Side-chain changes in a minibinder against an endopeptidase

The surface this binder covers on its target, an endopeptidase, is built mostly from helices, with a short stretch of loop. It mixes aromatic and aliphatic side chains with polar and charged ones.

Target sequence: MTREQLQQRHAEDVKQVMSTEIGRRFIWGLLTQAGVFQTTFRTDTNTTMFLEGNRNAGLALFNDVFGSCPDLYLKMAAEAEKDREANHGNTTPESDPE

The starting minibinder, 81 residues long: GLIKAVERLAKSLKKPKERSIARKLRRIAKRLRKLLPNITKEQAEEFKLAFRSAVLEAHALRDMGLVKRIIEAFKLFKKTV

The two are predicted to dock like this:
């Protein structure tokens, strides 16, 4: 297979994984474990080189998803937000101030 | 167009917690204004990474509406470039 054919297969594989709810939940778990959504994490110390490596791996996965299927990324993020809201327990929605 | 859409999005971000995201979007718009329509493949990748950075920050704020708006701007960028 050519390098271009391998790249196209990879993009399609990412889309197929992201096409299922279980696939989206799995990828979401990997991205959150890798810390890709921690924008304030600054790693200027030697003790954080492992965390930087882990985040870099997660960012590579994020690039695959964001580049191949940004609409499915949005769907994945919306599903994760709905799950987070469902796990808040008995929180009453706050009314807008009048 | 693309440039105005990005500028409008940046201007709509008034909260202190959104300041970094607004700055990134303004830089994207300024650079697009300078470089369009003559964007190289390397420059297109730099813009993609800039949009990625804005999306990640919006997501860290758990502002899914903003995440959606930035993704819509990125999709328009991909169609334009």
């Amino acid at each position: 297979m050519t390098r271009e054919q391998l790249q196209q297969r990879h993009a399609e594989d990412v889309k197929q994984v992201m096409s299922t709810e279980i696939g989206r939940r799995f990828i979401w778990g990997l991205l959150t474990q890798a810390g890709v959504f921690q924008t304030t994490f600054r790693t200027d110390t030697n003790t954080t080189m492992f965390l930087e490596g882990n985040r870099n791996a997660g960012l590579a996965l994020f690039n695959d998803v964001f580049g191949s299927c940004p609409d499915l990324y949005l769907k994945m993020a919306a599903e994760a937000e709905k799950d987070r809201e469902a796990n808040h327990g008995n929180t009453t929605p706050e009314s807008d101030p009048e | 167009g693309l440039i105005k859409a990005v500028e409008r999005l940046a201007k709509s971000l008034k909260k202190p917690k959104e300041r970094s995201i607004a700055r990134k979007l303004r830089r994207i718009a300024k650079r697009l204004r300078k470089l369009l329509p003559n964007i190289t493949k390397e420059q297109a990748e730099e813009f993609k990474l800039a949009f990625r950075s804005a999306v990640l920050e919006a997501h860290a704020l758990r502002d899914m509406g903003l995440v959606k708006r930035i993704i819509e701007a990125f999709k328009l960028f991909k169609k334009t470039v």

All structures and shifts in binding described here are computed, and none has been checked by experiment. Each candidate is made from the baseline, the best design so far, and compared with it. Changes are always to the binder.

1. What do A60R in helix 3 and F74Y in helix 4 do together? Prediction: the pair comes out ahead and becomes the baseline. The starting design cannot be placed reliably on the target, so its contacts are unknown. Now Arg60 hydrogen-bonds to the backbone of target Val36 and rests against Phe37 and Thr39, despite the target's like-charged Arg55 nearby. Tyr74 meets target Phe66.

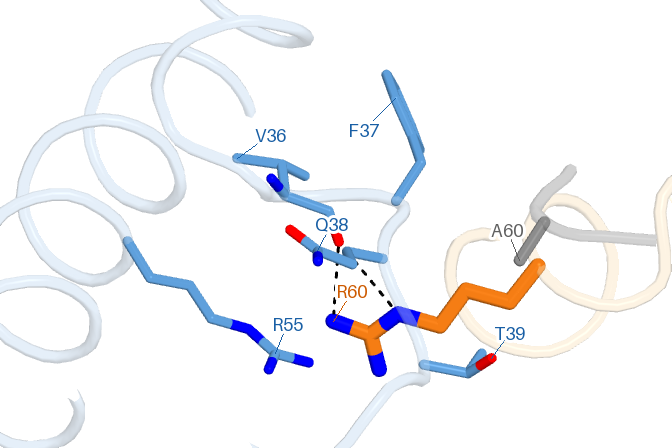
A60R beside target Val36, Phe37, Thr39 and Arg55, with the old side chain gray, the new one orange and target residues blue. Throughout, dashed lines are the polar contacts of just the one model drawn; the text counts only contacts that most of the models share.

2. How does R52F in helix 3 fare? Prediction: binding is about the same, and the baseline stays. Arginine lies against target Phe62 and Phe66. Phenylalanine keeps both and adds Asn63, but an aromatic partner for those rings brings no evident benefit.

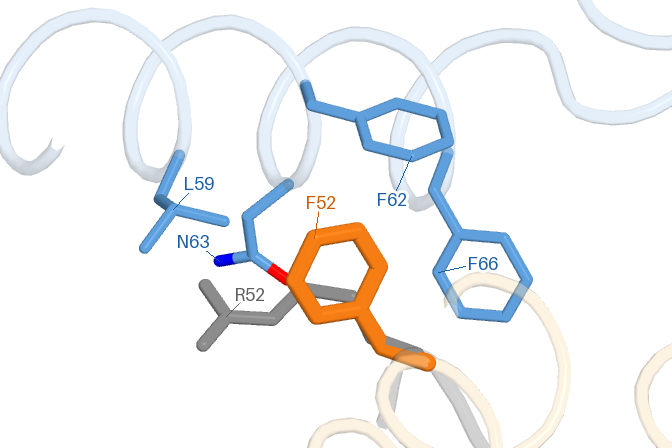
R52F with target Leu59, Phe62, Asn63 and Phe66.

3. What if Y74F restores the original ring? Prediction: the calculation has no real preference, so Tyr74 remains. Either ring contacts target Phe66, and phenylalanine also reaches Pro70. The hydroxyl seems dispensable, which points to A60R as the source of the first gain.

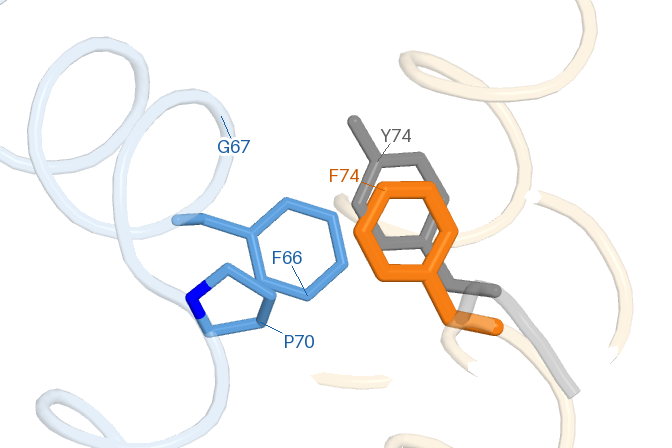
Y74F with target Phe66, Gly67 and Pro70.

4. What comes of K41Q in helix 3 plus K78Y in helix 4? Prediction: the pair is disfavored and dropped. In the baseline, Lys41 has no lasting partner and Lys78 only grazes target Gly67. The candidate's placement is too uncertain for contacts to explain the loss or single out either change.

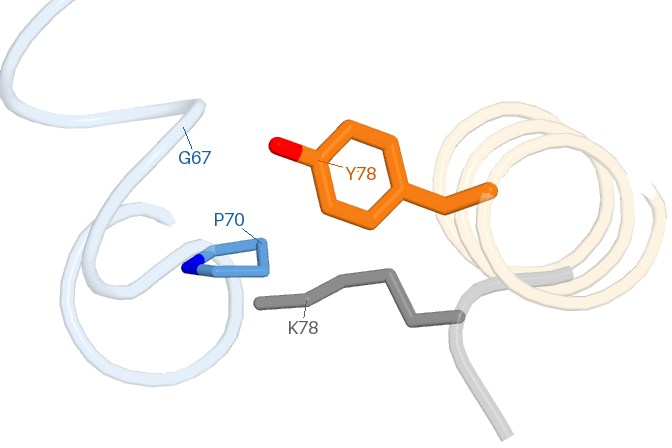
K78Y with target Gly67 and Pro70.

5. What happens when R52G removes a side chain? Prediction: this candidate binds far better and takes over as the baseline. Where arginine leaned on target Phe62 and Phe66, glycine hardly meets them. Binder Leu49, Val55 and Leu56 gain contacts with target Asn63, Phe62 and Val36 respectively, while some contacts with target Tyr73 and Glu81 lapse. Removing bulk probably lets helix 3 settle closer than arginine or phenylalanine allows.

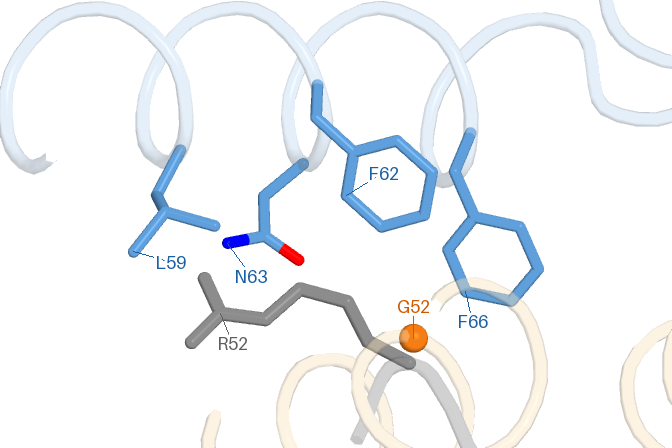
R52G with target Leu59, Phe62, Asn63 and Phe66.

6. Where does K75M in helix 4 land? Prediction: it comes out ahead and is carried forward. Lysine forms a salt bridge with target Asp71. Methionine gives that up but touches both Asp71 and Pro70, and binder Met64 gains target Ala77 and Glu81. A flexible nonpolar chain on the proline ring may be worth more than the charge pair.

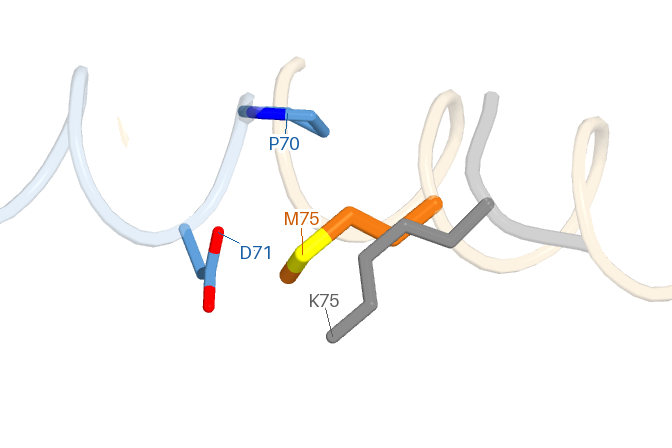
K75M with target Pro70 and Asp71.

7. And K78I, a turn further along? Prediction: a tie, leaving the baseline in place. Lysine's hydrogen bond to the backbone of target Gly67 gives way to a faint contact with Pro70, so that bond appears to be optional.

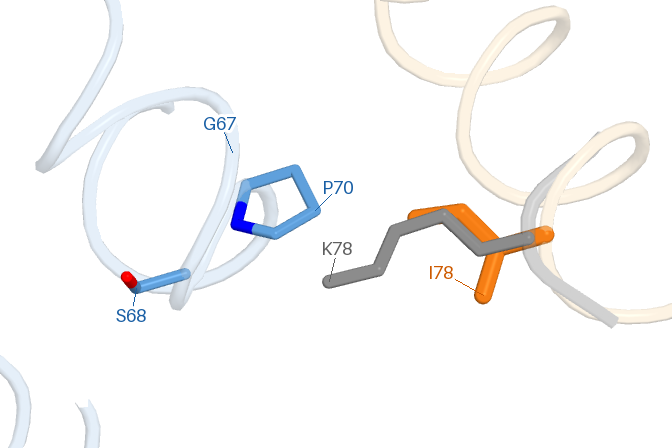
K78I with target Gly67, Ser68 and Pro70.

8. How does L49N in helix 3 combine with M75Y? Prediction: the candidate falls far behind and is set aside. Asn49 loses leucine's contact with target Asn63. Tyr75 keeps methionine's partners and adds hydrogen bonds to the side chain and backbone of target Asp71. Either change could be responsible.

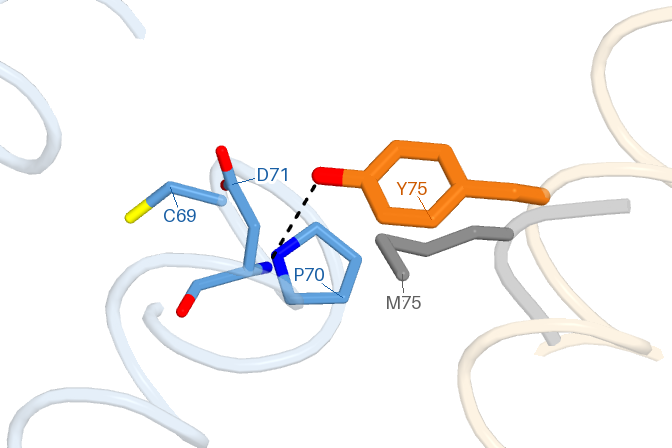
M75Y with target Cys69, Pro70 and Asp71.

9. What does M75Y do alone? Prediction: it is strongly disfavored, and Met75 stays. The hydrogen bonds to target Asp71 form again, but binder Ile71 loses target Tyr73 and Leu74, and binder Met64 loses Glu81. Other contacts appear, suggesting that the rigid ring shifts the binder into a poorer fit. This change could account for the previous result by itself.

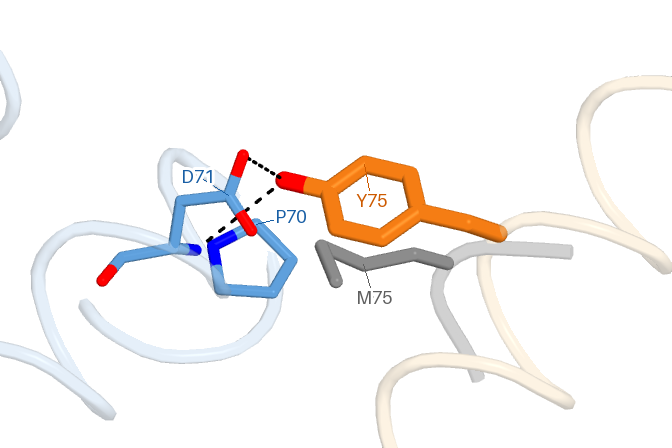
M75Y with target Pro70 and Asp71.

10. Does L49R shift the balance? Prediction: binding is essentially unchanged, and leucine is retained. Leucine sits against target Asn63 while arginine only brushes it, so this contact seems to contribute little.

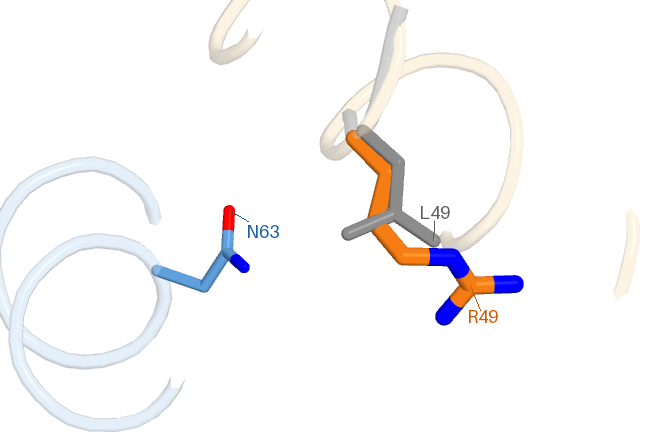
L49R with target Asn63.

11. What about K48F in helix 3? Prediction: the candidate binds far worse and is discarded. Lysine contacts target Phe66 and Gly67. The ring keeps both and adds Asn63, which binder Leu49 loses. The contacts alone do not explain so large a drop, though crowding is plausible.

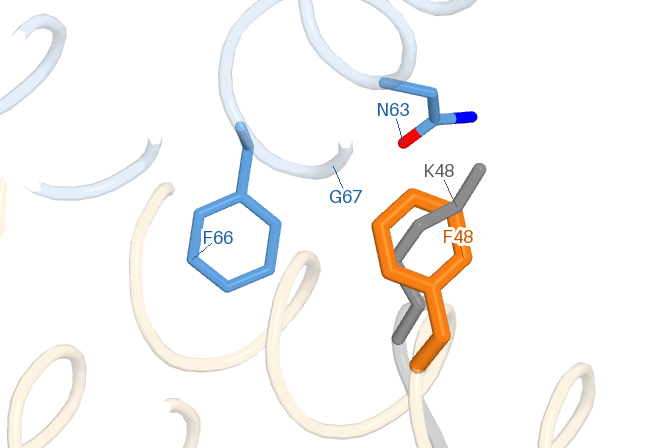
K48F with target Asn63, Phe66 and Gly67.

12. How does K78R compare? Prediction: it comes out level and is not adopted. Arginine preserves lysine's charge and its hydrogen bond to the backbone of target Gly67. An added contact with target Pro70 makes no clear difference.

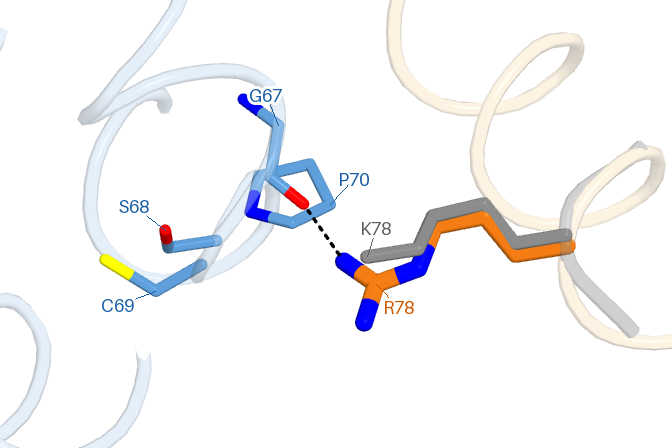
K78R with target Gly67, Ser68, Cys69 and Pro70.

13. What follows from R60T together with I71T in helix 4? Prediction: the calculation favors the pair, and both enter the baseline. Arg60 by now only skims target Phe37 and Thr39, and Thr60 stays lightly on Phe37. Thr71 keeps isoleucine's contacts with target Pro70 and Leu74 and trades Tyr73 for Phe66. Smaller side chains may seat more easily, but the credit cannot be divided.

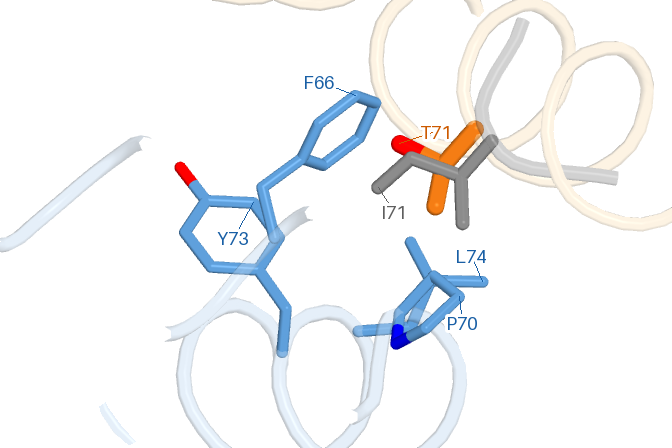
I71T with target Phe66, Pro70, Tyr73 and Leu74.

14. What is the effect of K48S with Y74F? Prediction: little difference, so neither is kept. Ser48 has only glancing contact with target Phe66 and Gly67, where lysine rested on Gly67. Phe74 covers target Phe66, Gly67 and Pro70 just as tyrosine does, again suggesting that the hydroxyl is unnecessary.

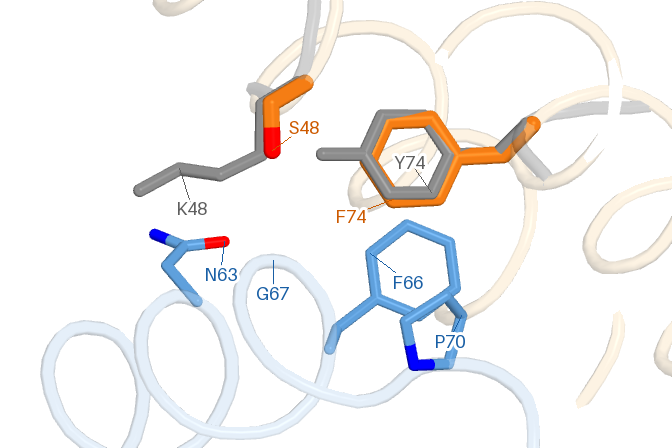
Y74F and K48S with target Asn63, Phe66, Gly67 and Pro70.

15. How do R62E in a binder loop and V67I in helix 4 perform? Prediction: they draw even with the baseline, which stands. Glutamate removes a like-charge pairing with target Arg84 but scarcely reaches that residue. Position 67 remains at the fringe of target Leu74 with either side chain.

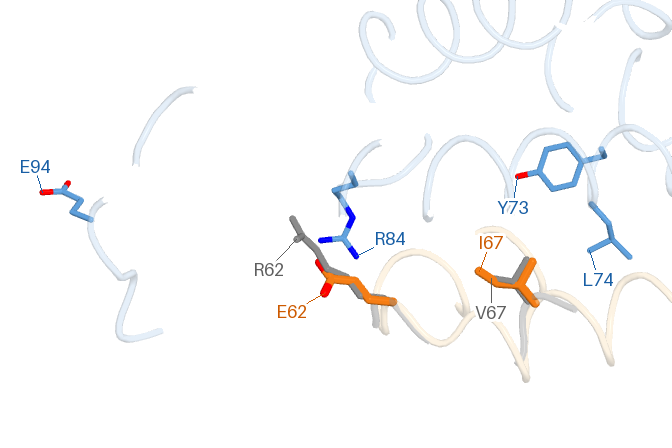
R62E and V67I with target Tyr73, Leu74, Arg84 and Glu94.

16. What if G52V accompanies M75Y? Prediction: the pair comes out far behind and is left out. Val52 presses on target Phe62 and Phe66, which glycine hardly touches. Tyr75 keeps target Pro70 but loses Asp71. Renewed bulk at 52 may hurt, although M75Y was already heavily disfavored alone.

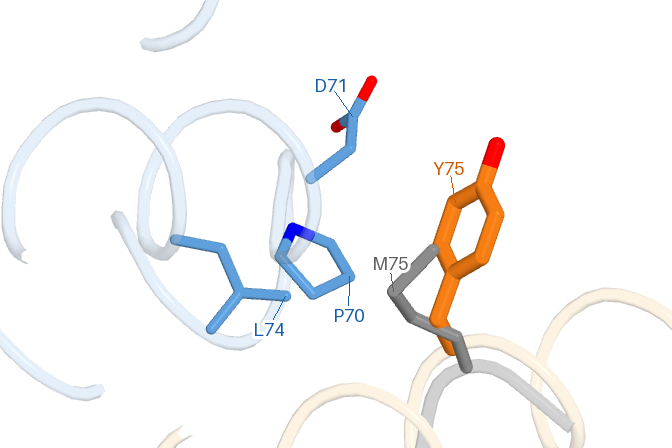
M75Y with target Pro70, Asp71 and Leu74.

17. How does H59L in helix 3 turn out? Prediction: much worse binding, so histidine stays. His59 lies against target Trp28 and Phe37 and hydrogen-bonds to Tyr73. Leucine retains only Phe37. The site seems to suit a flat ring that also carries a polar atom.

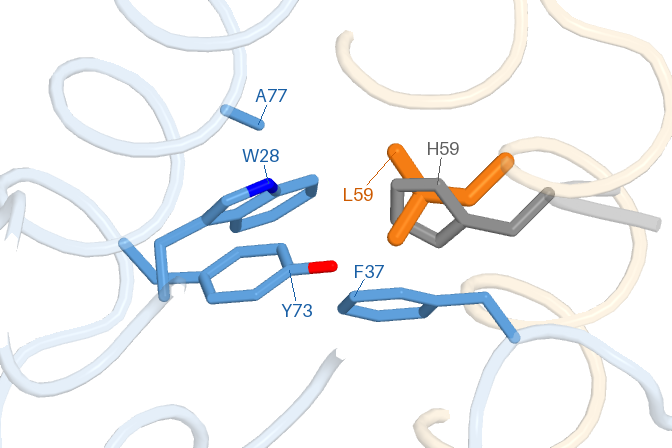
H59L with target Trp28, Phe37, Tyr73 and Ala77.

18. What do K48I and L49V do side by side? Prediction: the pair is neither favored nor disfavored, and the baseline holds. Ile48 contacts target Gly67 as lysine does, while the shorter Val49 nearly loses target Asn63. Both positions appear to allow some variety.

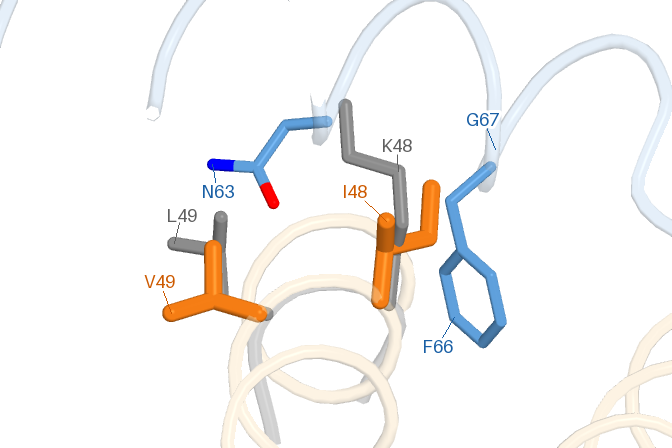
K48I and L49V with target Asn63, Phe66 and Gly67.

The best design overall is candidate 13, predicted to bind far better than the start and with a confidently modelled interface. Relative to the start, it carries R52G, A60T, I71T, F74Y and K75M.

Final sequence: GLIKAVERLAKSLKKPKERSIARKLRRIAKRLRKLLPNITKEQAEEFKLAFGSAVLEAHTLRDMGLVKRITEAYMLFKKTV

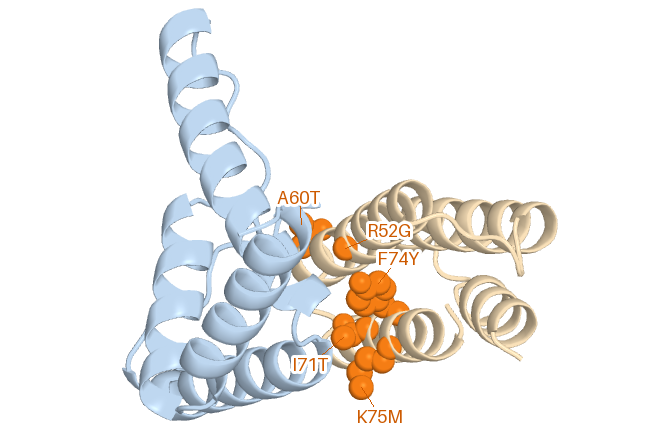
The whole final complex, with the target pale blue, the binder pale orange and side chains that differ from the start as orange spheres.

So what does this target want? The predictions favor a close, largely nonpolar fit. On binder helix 3, Phe51, Val55 and Leu56 together cover target Phe37, Phe62, Phe66 and Tyr73, although none of them is varied here. Among them, position 52 does best as glycine, and position 59 strongly prefers histidine, with its ring and hydrogen bond, to leucine.

On helix 4, the calculation favors methionine at 75 against target Pro70 and accepts either tyrosine or phenylalanine at 74 against target Phe66. Threonine at 71 is favored in combination with threonine at 60. Binder positions 49, 62, 67 and 78 each tolerate at least one substitution without a predicted gain.

The predictions argue against large side chains at 52, phenylalanine at 48, leucine at 59 and tyrosine at 75. On this surface, extra contacts from a single side chain seem to count for less than how well the two helices sit as a whole.